User: The target is the bacterial enamine deaminase RidA, of the YjgF/YER057c/UK114 family.

Target sequence: MRRRSIVVPGLEHGSNPIPAASRRGPLLATGGVRGVDRESGVLPADVGEQVRHAFANLRAVVEAGGGTVEDVVHVTVFAAADVRAPVNEEWVRMFPDAGSRPARHLLRQELPGGMLVQLEALAFVMEDRESDG

Starting minibinder sequence: GLIELIDEVEKNIDKYDKEQLKEKFKELMRKFNEYALDHDSPELREFNKLASKVAKDITAENLKKILKKIPKIIKEYLKQ

Backbone model:
């Protein structure tokens, strides 16, 4: 199967020629997913708002690739600030079943452009649909 | 591009209704983020604070504040 680039309006990487995610067969890998509010186009100054939007945007990228958040198996959290509490809040909201959560790794590092958090995920997507049949 | 959009908005800003102001603000922010993605500077952080406030109450007066700031930030980046 040919590798397919996934594009999500509002989550472009500036002038860089990279997609929001790439998928080949069942393997979907996102690029960096930042906490921009896609409705307004603004990157919020507040860390809680950035985290909330980052998780919403992760869902959008995975869905654009034909999956759901249930298909996510690993998330890396890059943090320029103390984001643990808001990340845990969104984590439990997105992955409420404790027996069925992705692996997670949080790393502190500087991030450009006012980002306080950035997500990166791997998903394993079985066929796009259960389809219709 | 972004500069043409700034010019368009400046020329017409007092004619826009509320929905047009929201749409132009969103378009400006999306195009600005494409330029700003690879940079971090004090000016960008202050701009994001202003933009967050404007997003909560979009008016012609508030959008004019955004329009005044964008060219200064873009000028810094375009020198690269």
């Amino acid at each position: 199967m040919r590798r397919r680039s996934i594009v999500v309006p509002g989550l472009e990487h500036g002038s860089n020629p990279i997609p929001a995610a790439s998928r080949r067969g069942p393997l979907l890998a996102t690029g960096g997913v930042r906490g921009v509010d896609r409705e307004s186009g603004v990157l919020p100054a507040d860390v809680g708002e950035q985290v909330r939007h980052a998780f919403a945007n992760l869902r959008a990228v995975v869905e654009a690739g034909g999956g759901t958040v249930e298909d996510v198996v690993h998330v890396t959290v890059f943090a320029a600030a103390d984001v643990r509490a808001p990340v845990n809040e969104e984590w439990v909201r997105m992955f409420p079943d404790a027996g069925s959560r992705p692996a997670r790794h949080l790393l502190r590092q500087e991030l450009p452009g006012g980002m306080l958090v950035q997500l990166e995920a791997l998903a394993f997507v079985m066929e796009d649909r259960e389809s219709d049949g | 591009g972004l500069i043409e959009l700034i010019d368009e908005v400046e020329k017409n800003i007092d004619k826009y209704d509320k929905e047009q102001l929201k749409e132009k603000f969103k378009e400006l922010m999306r195009k600005f983020n494409e330029y700003a993605l690879d940079h971090d500077s004090p000016e960008l952080r202050e701009f994001n604070k202003l933009a967050s406030k404007v997003a909560k109450d979009i008016t012609a007066e508030n959008l004019k504040k955004i329009l005044k700031k964008i060219p200064k930030i873009i000028k810094e980046y375009l020198k690269q």

Advisor: Every structure and every effect on binding described here comes from computation rather than experiment.

User: What does the binder change A51->W do in the first trial?

Advisor: It is predicted to be deleterious. A51, on the binder's third helix, rests against target V42, and with tryptophan there the binder has no reliably modelled position on the target. The large indole probably cannot fit where a methyl group sits. The starting design remains the current lead.

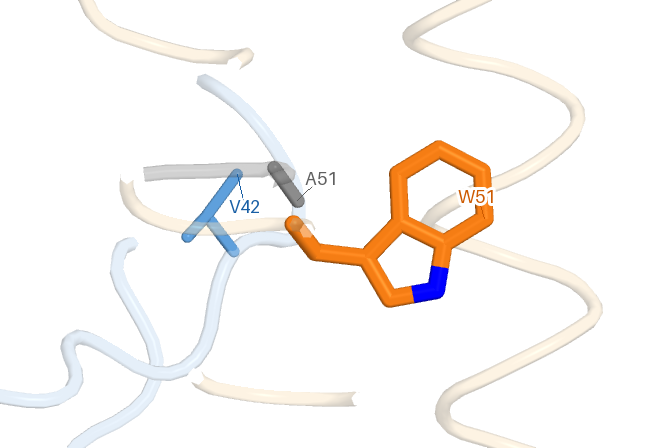
A51->W beside target V42, with the old side chain in gray, the new one in orange and target residues in blue. Throughout, dashed lines are the polar contacts of just the one model drawn; some don't hold up in repeat predictions, and the text doesn't count them.

User: What about D38->S, on the second helix?

Advisor: The predicted effect is neutral, and the change is not kept. Binder D38 hydrogen bonds to target N16, whereas the shorter serine makes no lasting contact. That bond seems to contribute little, perhaps because water can satisfy the same groups.

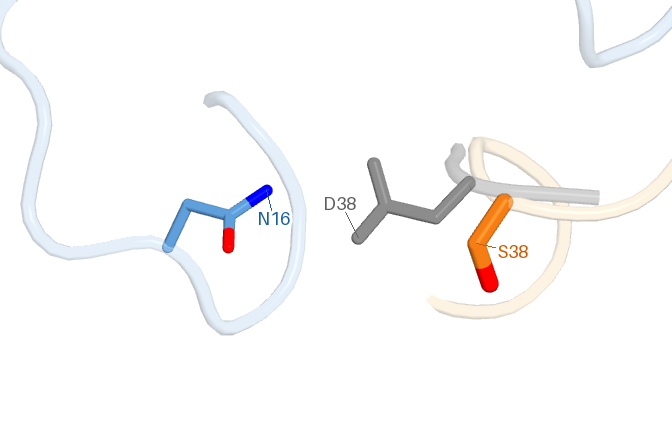
D38->S beside target N16.

User: How does L37->F + A51->V fare?

Advisor: The predicted effect is negative, so both are dropped. In the current lead, L37 lies against target H13, G14 and R34, and A51 against target V42. The variant cannot be placed with confidence. Both replacements stay hydrophobic but add bulk, so crowding is plausible at either site.

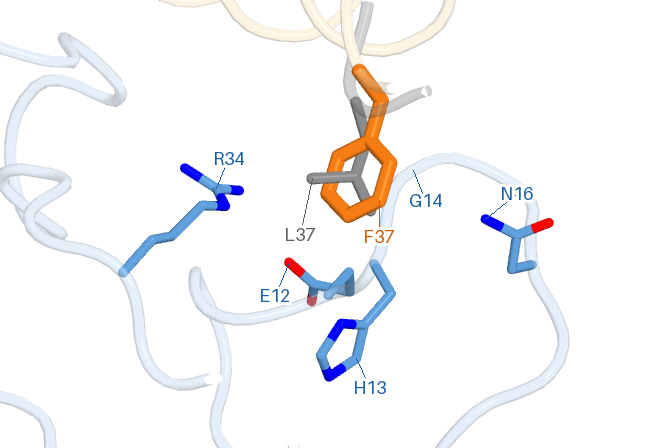
L37->F among target E12, H13, G14, N16 and R34.

User: And E34->H, on the second helix?

Advisor: This is predicted to be neutral. Binder E34 touches target G14, and histidine reaches target E12 as well. Elsewhere, binder N48 gains contact with target A45 while binder D40 loses target P112. The gains and loss may offset each other, and E34 stays.

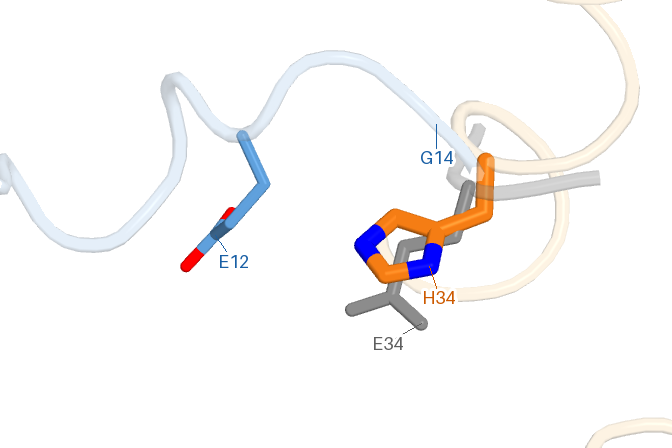
E34->H beside target E12 and G14.

User: What happens with K26->Y + M29->Y?

Advisor: The pair is predicted to be deleterious and is set aside. Both positions are on the second helix, where K26 lies along target E39 and S40, and M29 covers target G41 and V42. With the tyrosines, no dependable binding arrangement emerges. Rigid rings may follow this loop less well than flexible chains do.

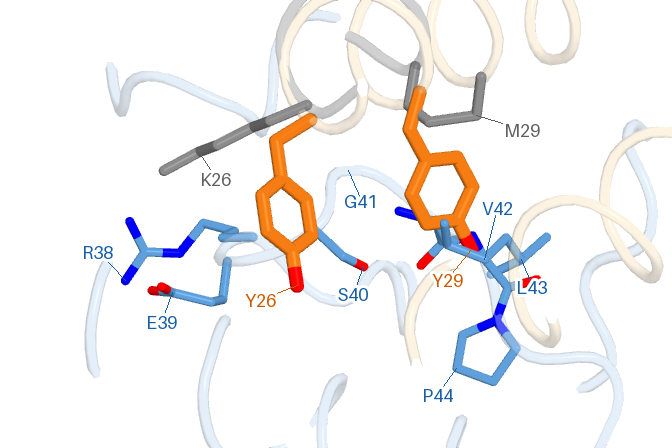
K26->Y + M29->Y overlaid on the earlier design's pose, beside target R38 through P44.

User: What does L37->S + L44->A do?

Advisor: Its predicted effect is negative, and both leucines stay. Binder L37 meets target H13, G14 and R34, while L44, on the third helix, meets target G113. Shortening both leaves the binder's placement uncertain. Lost packing is a likely cause, though the trial cannot say which leucine matters more.

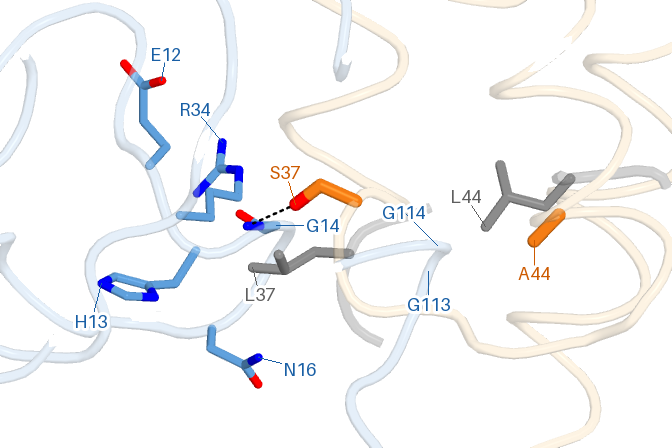
L37->S + L44->A with target residues including H13, G14, R34 and G113.

User: And M29->W on its own?

Advisor: It is predicted to be deleterious and is not kept. Methionine fits against target G41 and V42, but the tryptophan variant yields no trustworthy complex. Together with the tyrosine trial, this suggests that binder position 29 has little room for an aromatic ring.

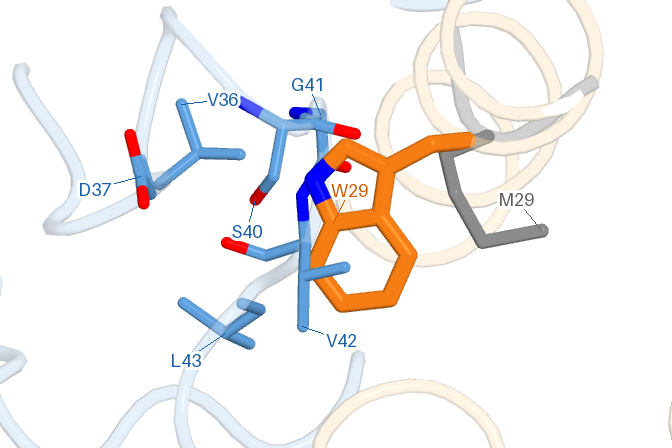
M29->W overlaid on the earlier design's pose, near target residues including S40, G41 and V42.

User: What comes of L44->D?

Advisor: The predicted effect is strongly positive, and this variant becomes the current lead. Aspartate touches target G113, just as leucine does. The gains lie elsewhere: binder A36 forms a backbone-to-backbone hydrogen bond with target G113, and binder N48 settles against target A45. Glycine leaves its polar backbone accessible, so a shorter, polar neighbour may let this loop sit closer. Aspartate near the start of a helix can also stabilize it, which might help here.

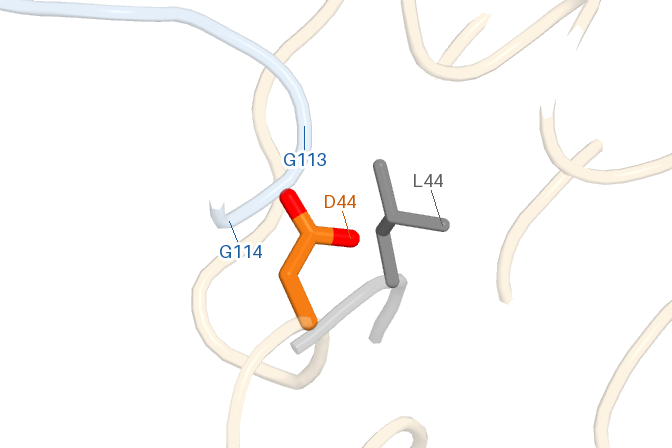
L44->D beside target G113 and G114.

User: How about M29->N + K79->S?

Advisor: This is predicted to be beneficial, and both changes enter the current lead. Binder N29 retains contact with target G41 and V42 and adds a hydrogen bond to the backbone of target S40. Position 79, on the fourth helix, has no stable target contact with either side chain. A compact amide pairing with loop backbone is therefore the likelier explanation, though it is not tested alone. The gain comes despite binder D38 losing its bond to target N16, and binder E34 now lying near the similarly charged target E12.

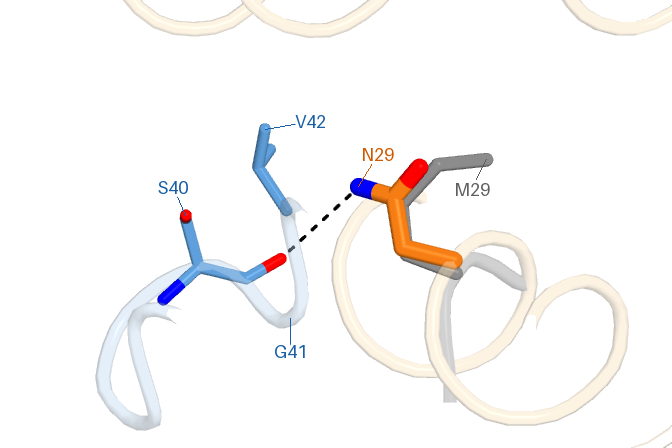
M29->N beside target S40, G41 and V42.

User: What is the result of E34->G + H39->N?

Advisor: The predicted effect is negative, so neither is carried forward. Glycine removes the charge near target E12 but keeps only a faint contact with target G14. H39, in a binder loop, grazes target P112 and G113, while asparagine holds no contact. Lost packing or glycine's tendency to loosen a helix could be responsible.

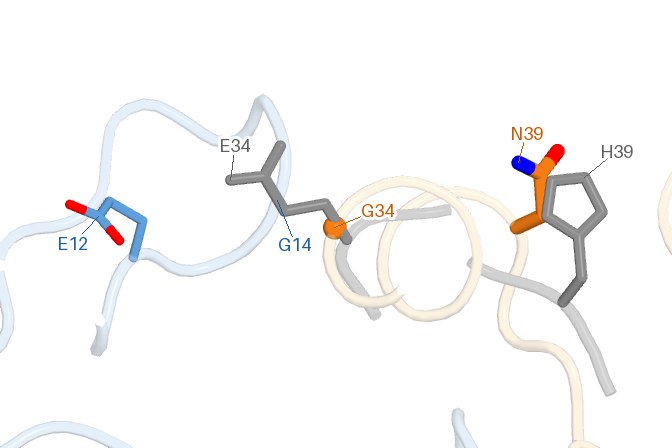
E34->G + H39->N with target E12 and G14.

User: And R30->Q + D38->E + Y77->V?

Advisor: Together they are predicted to be beneficial, and all three join the current lead. Binder D38 only brushes target N16 by now, whereas E38 lies against target G14 and S15 and hydrogen bonds to both the backbone and side chain of S15. Binder R30 skims target P9, G10, R38 and G41, and Q30 skims just G10 and G41. Position 77 has no lasting contact either way. Glutamate's extra methylene plausibly supplies useful reach, but its share of the gain is not isolated.

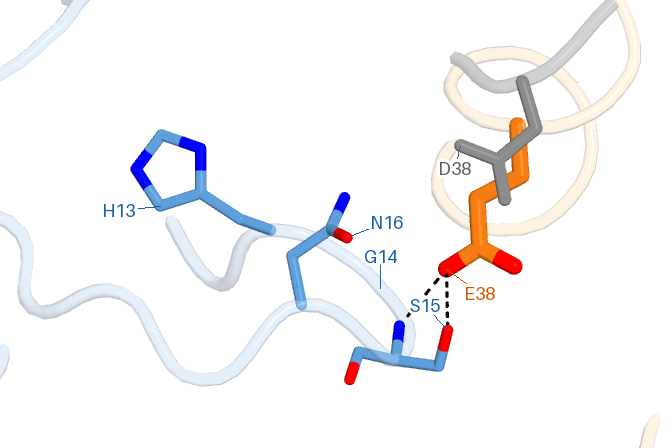
D38->E beside target H13, G14, S15 and N16.

User: What does F25->Y do on the second helix?

Advisor: It is predicted to be strongly deleterious, so F25 stays. Both rings rest on target V42, and the contacts do not explain the difference. One possibility is that the added hydroxyl is shielded from water without finding a hydrogen-bond partner.

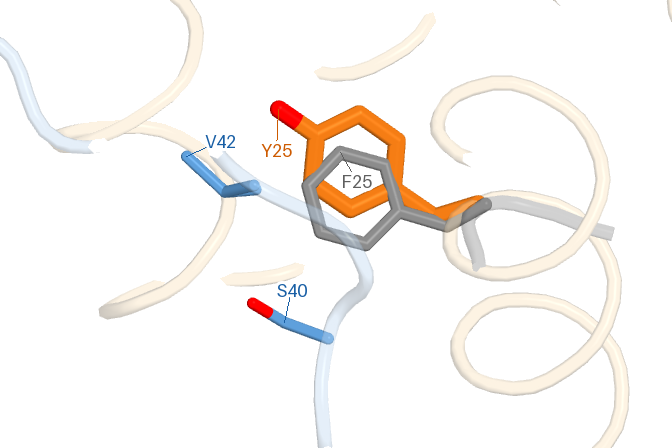
F25->Y beside target S40 and V42.

User: How does I3->K + E19->K + K68->A turn out?

Advisor: The predicted effect is negative, and the current lead is unchanged. These positions, on the first, second and fourth helices, have no persistent target contact before or after. Binder D40 nevertheless loses a hydrogen bond to the backbone of target G113, suggesting an indirect effect through charge or helix packing.

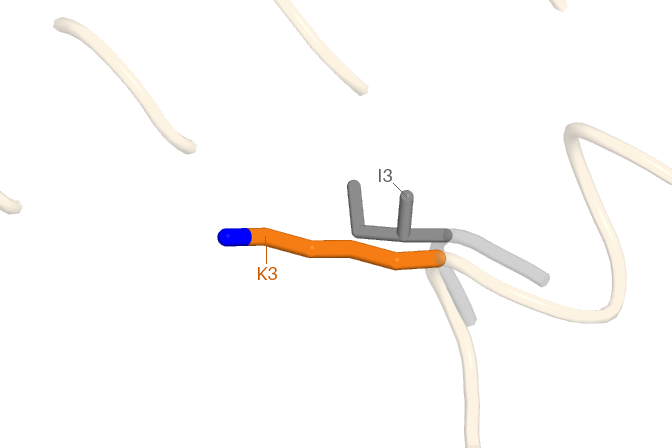
I3->K, with no target residue close enough to be drawn.

User: What about I3->K alone?

Advisor: Alone it is predicted to be neutral, and it is not adopted. Neither isoleucine nor lysine engages the target, and this change by itself does not account for the previous result.

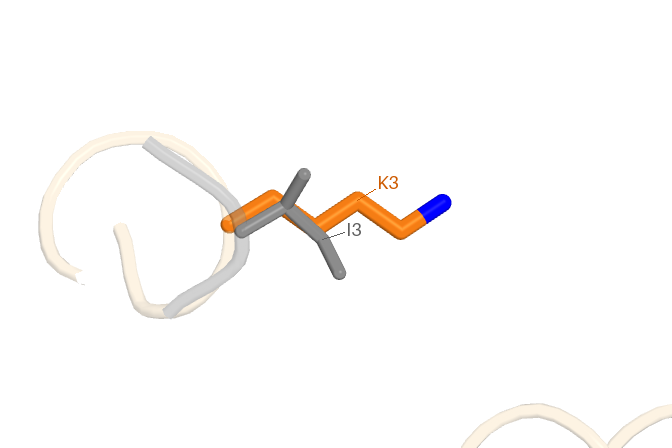
I3->K on the binder, with no target residue near enough to show.

User: What follows from N29->T + N33->Y + E34->Q?

Advisor: The predicted effect is strongly negative, and none is kept. Binder T29 preserves the bond to target S40 and the contacts with G41 and V42. Binder Q34 still touches target G14 without the like-charge pairing, and binder K26 gains a bond to the backbone of target E39. At binder position 33, tyrosine gives up asparagine's hydrogen bond to the backbone of target G41, instead bonding to target R34 and lying against R34 and L43. Losing that backbone bond may outweigh the new contacts, although the three changes cannot be separated.

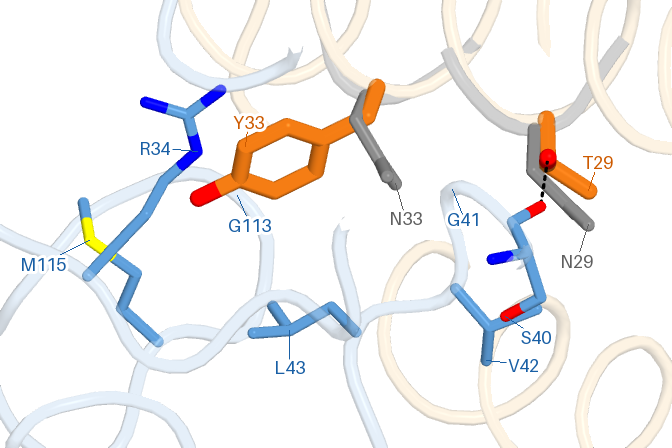
N29->T + N33->Y with target residues including R34, S40, G41, V42 and L43.

User: And K26->N?

Advisor: This change is predicted to be strongly deleterious, so K26 stays. Lysine spans target E39 and S40, while asparagine reaches only S40. Binder N29 also loses its bond to target S40, and binder D40 loses both its contact with target P112 and its bond to target G113. A long, positive side chain beside the acidic E39 may help seat the whole binder.

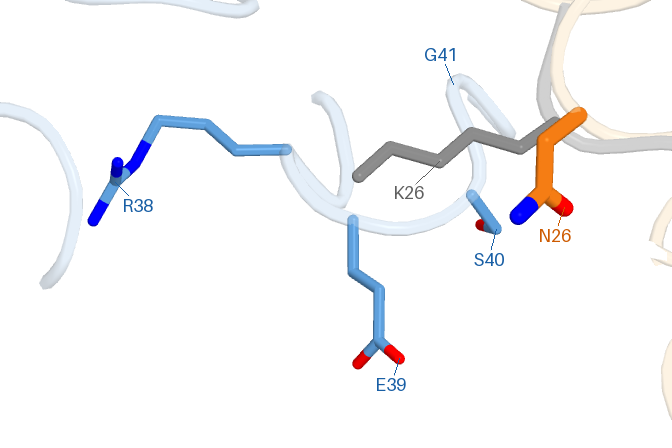
K26->N beside target R38, E39, S40 and G41.

User: What does I3->K + E34->G give?

Advisor: The pair is predicted to be neutral and is not retained. Position 3 still makes no steady contact. Glycine loses most of the contact with target G14 but removes the charge near target E12, perhaps an even trade. This points toward H39->N, or its pairing with glycine, in the earlier negative result, though the current lead has changed since then.

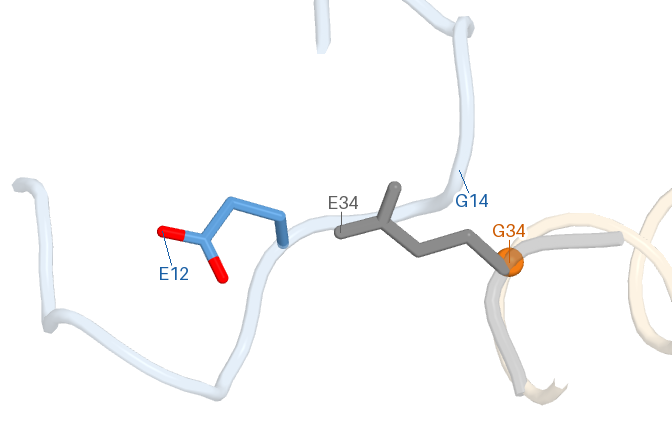
E34->G beside target E12 and G14.

User: How about K69->M?

Advisor: The predicted effect is neutral, and K69 stays. Neither side chain at this fourth-helix position holds a target contact, which probably explains why removing the charge matters little.

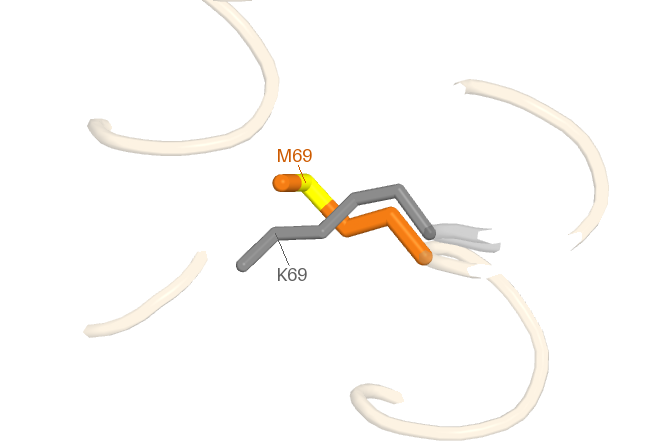
K69->M, with no target residue close enough to be drawn.

User: And K68->A by itself?

Advisor: It is predicted to be neutral and is left out. Neither lysine nor alanine engages the target, although binder S52 gains a hydrogen bond to the backbone of target A45. Since I3->K is also neutral alone, the negative result of their triple change may come from E19->K or from the combination.

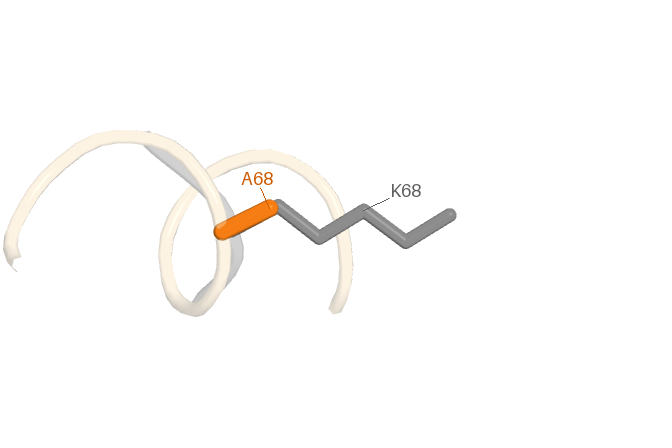
K68->A, with no target residue near enough to show.

User: Which design is best overall, and what does this target want from a binder?

Advisor: The best is the current lead, carrying M29->N + R30->Q + D38->E + L44->D + Y77->V + K79->S. Relative to the start, the predicted effect on binding is strongly positive, and the interface is modelled with confidence.

Final sequence: GLIELIDEVEKNIDKYDKEQLKEKFKELNQKFNEYALEHDSPEDREFNKLASKVAKDITAENLKKILKKIPKIIKEVLSQ

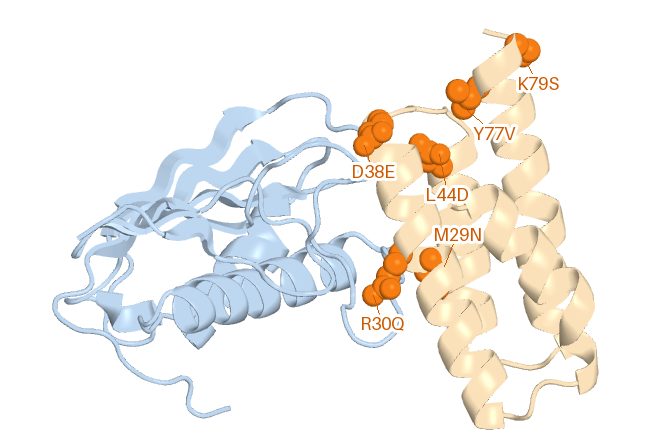
The final complex, with the target in pale blue, the binder in pale orange and side chains that differ from the start as orange spheres.

The site is made of loops, and the predictions favor polar side chains that reach their backbone. Along target E39 to V42, they favor compact amides at binder positions 29 and 33, bonding to target S40 and G41, and a long lysine at 26. Against target V42, they favor phenylalanine at 25 and a small alanine at 51.

At target P112 to M115, the clearest preference is aspartate over leucine at binder position 44. Nearby, binder D40 bonds to the backbone of target G113, binder R45 meets target G114, and binder L37 now rests on target M115. Glutamate at binder position 38 appears to suit target G14 and S15, while binder N48 and K49 cover target A45.

The predictions disfavor tryptophan at 29 or 51, tyrosine at 25 and asparagine at 26. Combinations replacing binder N33 or L37 also fare poorly, whereas position 34 tolerates some variety. Overall, they favor side chains sized to fit these loops over added bulk.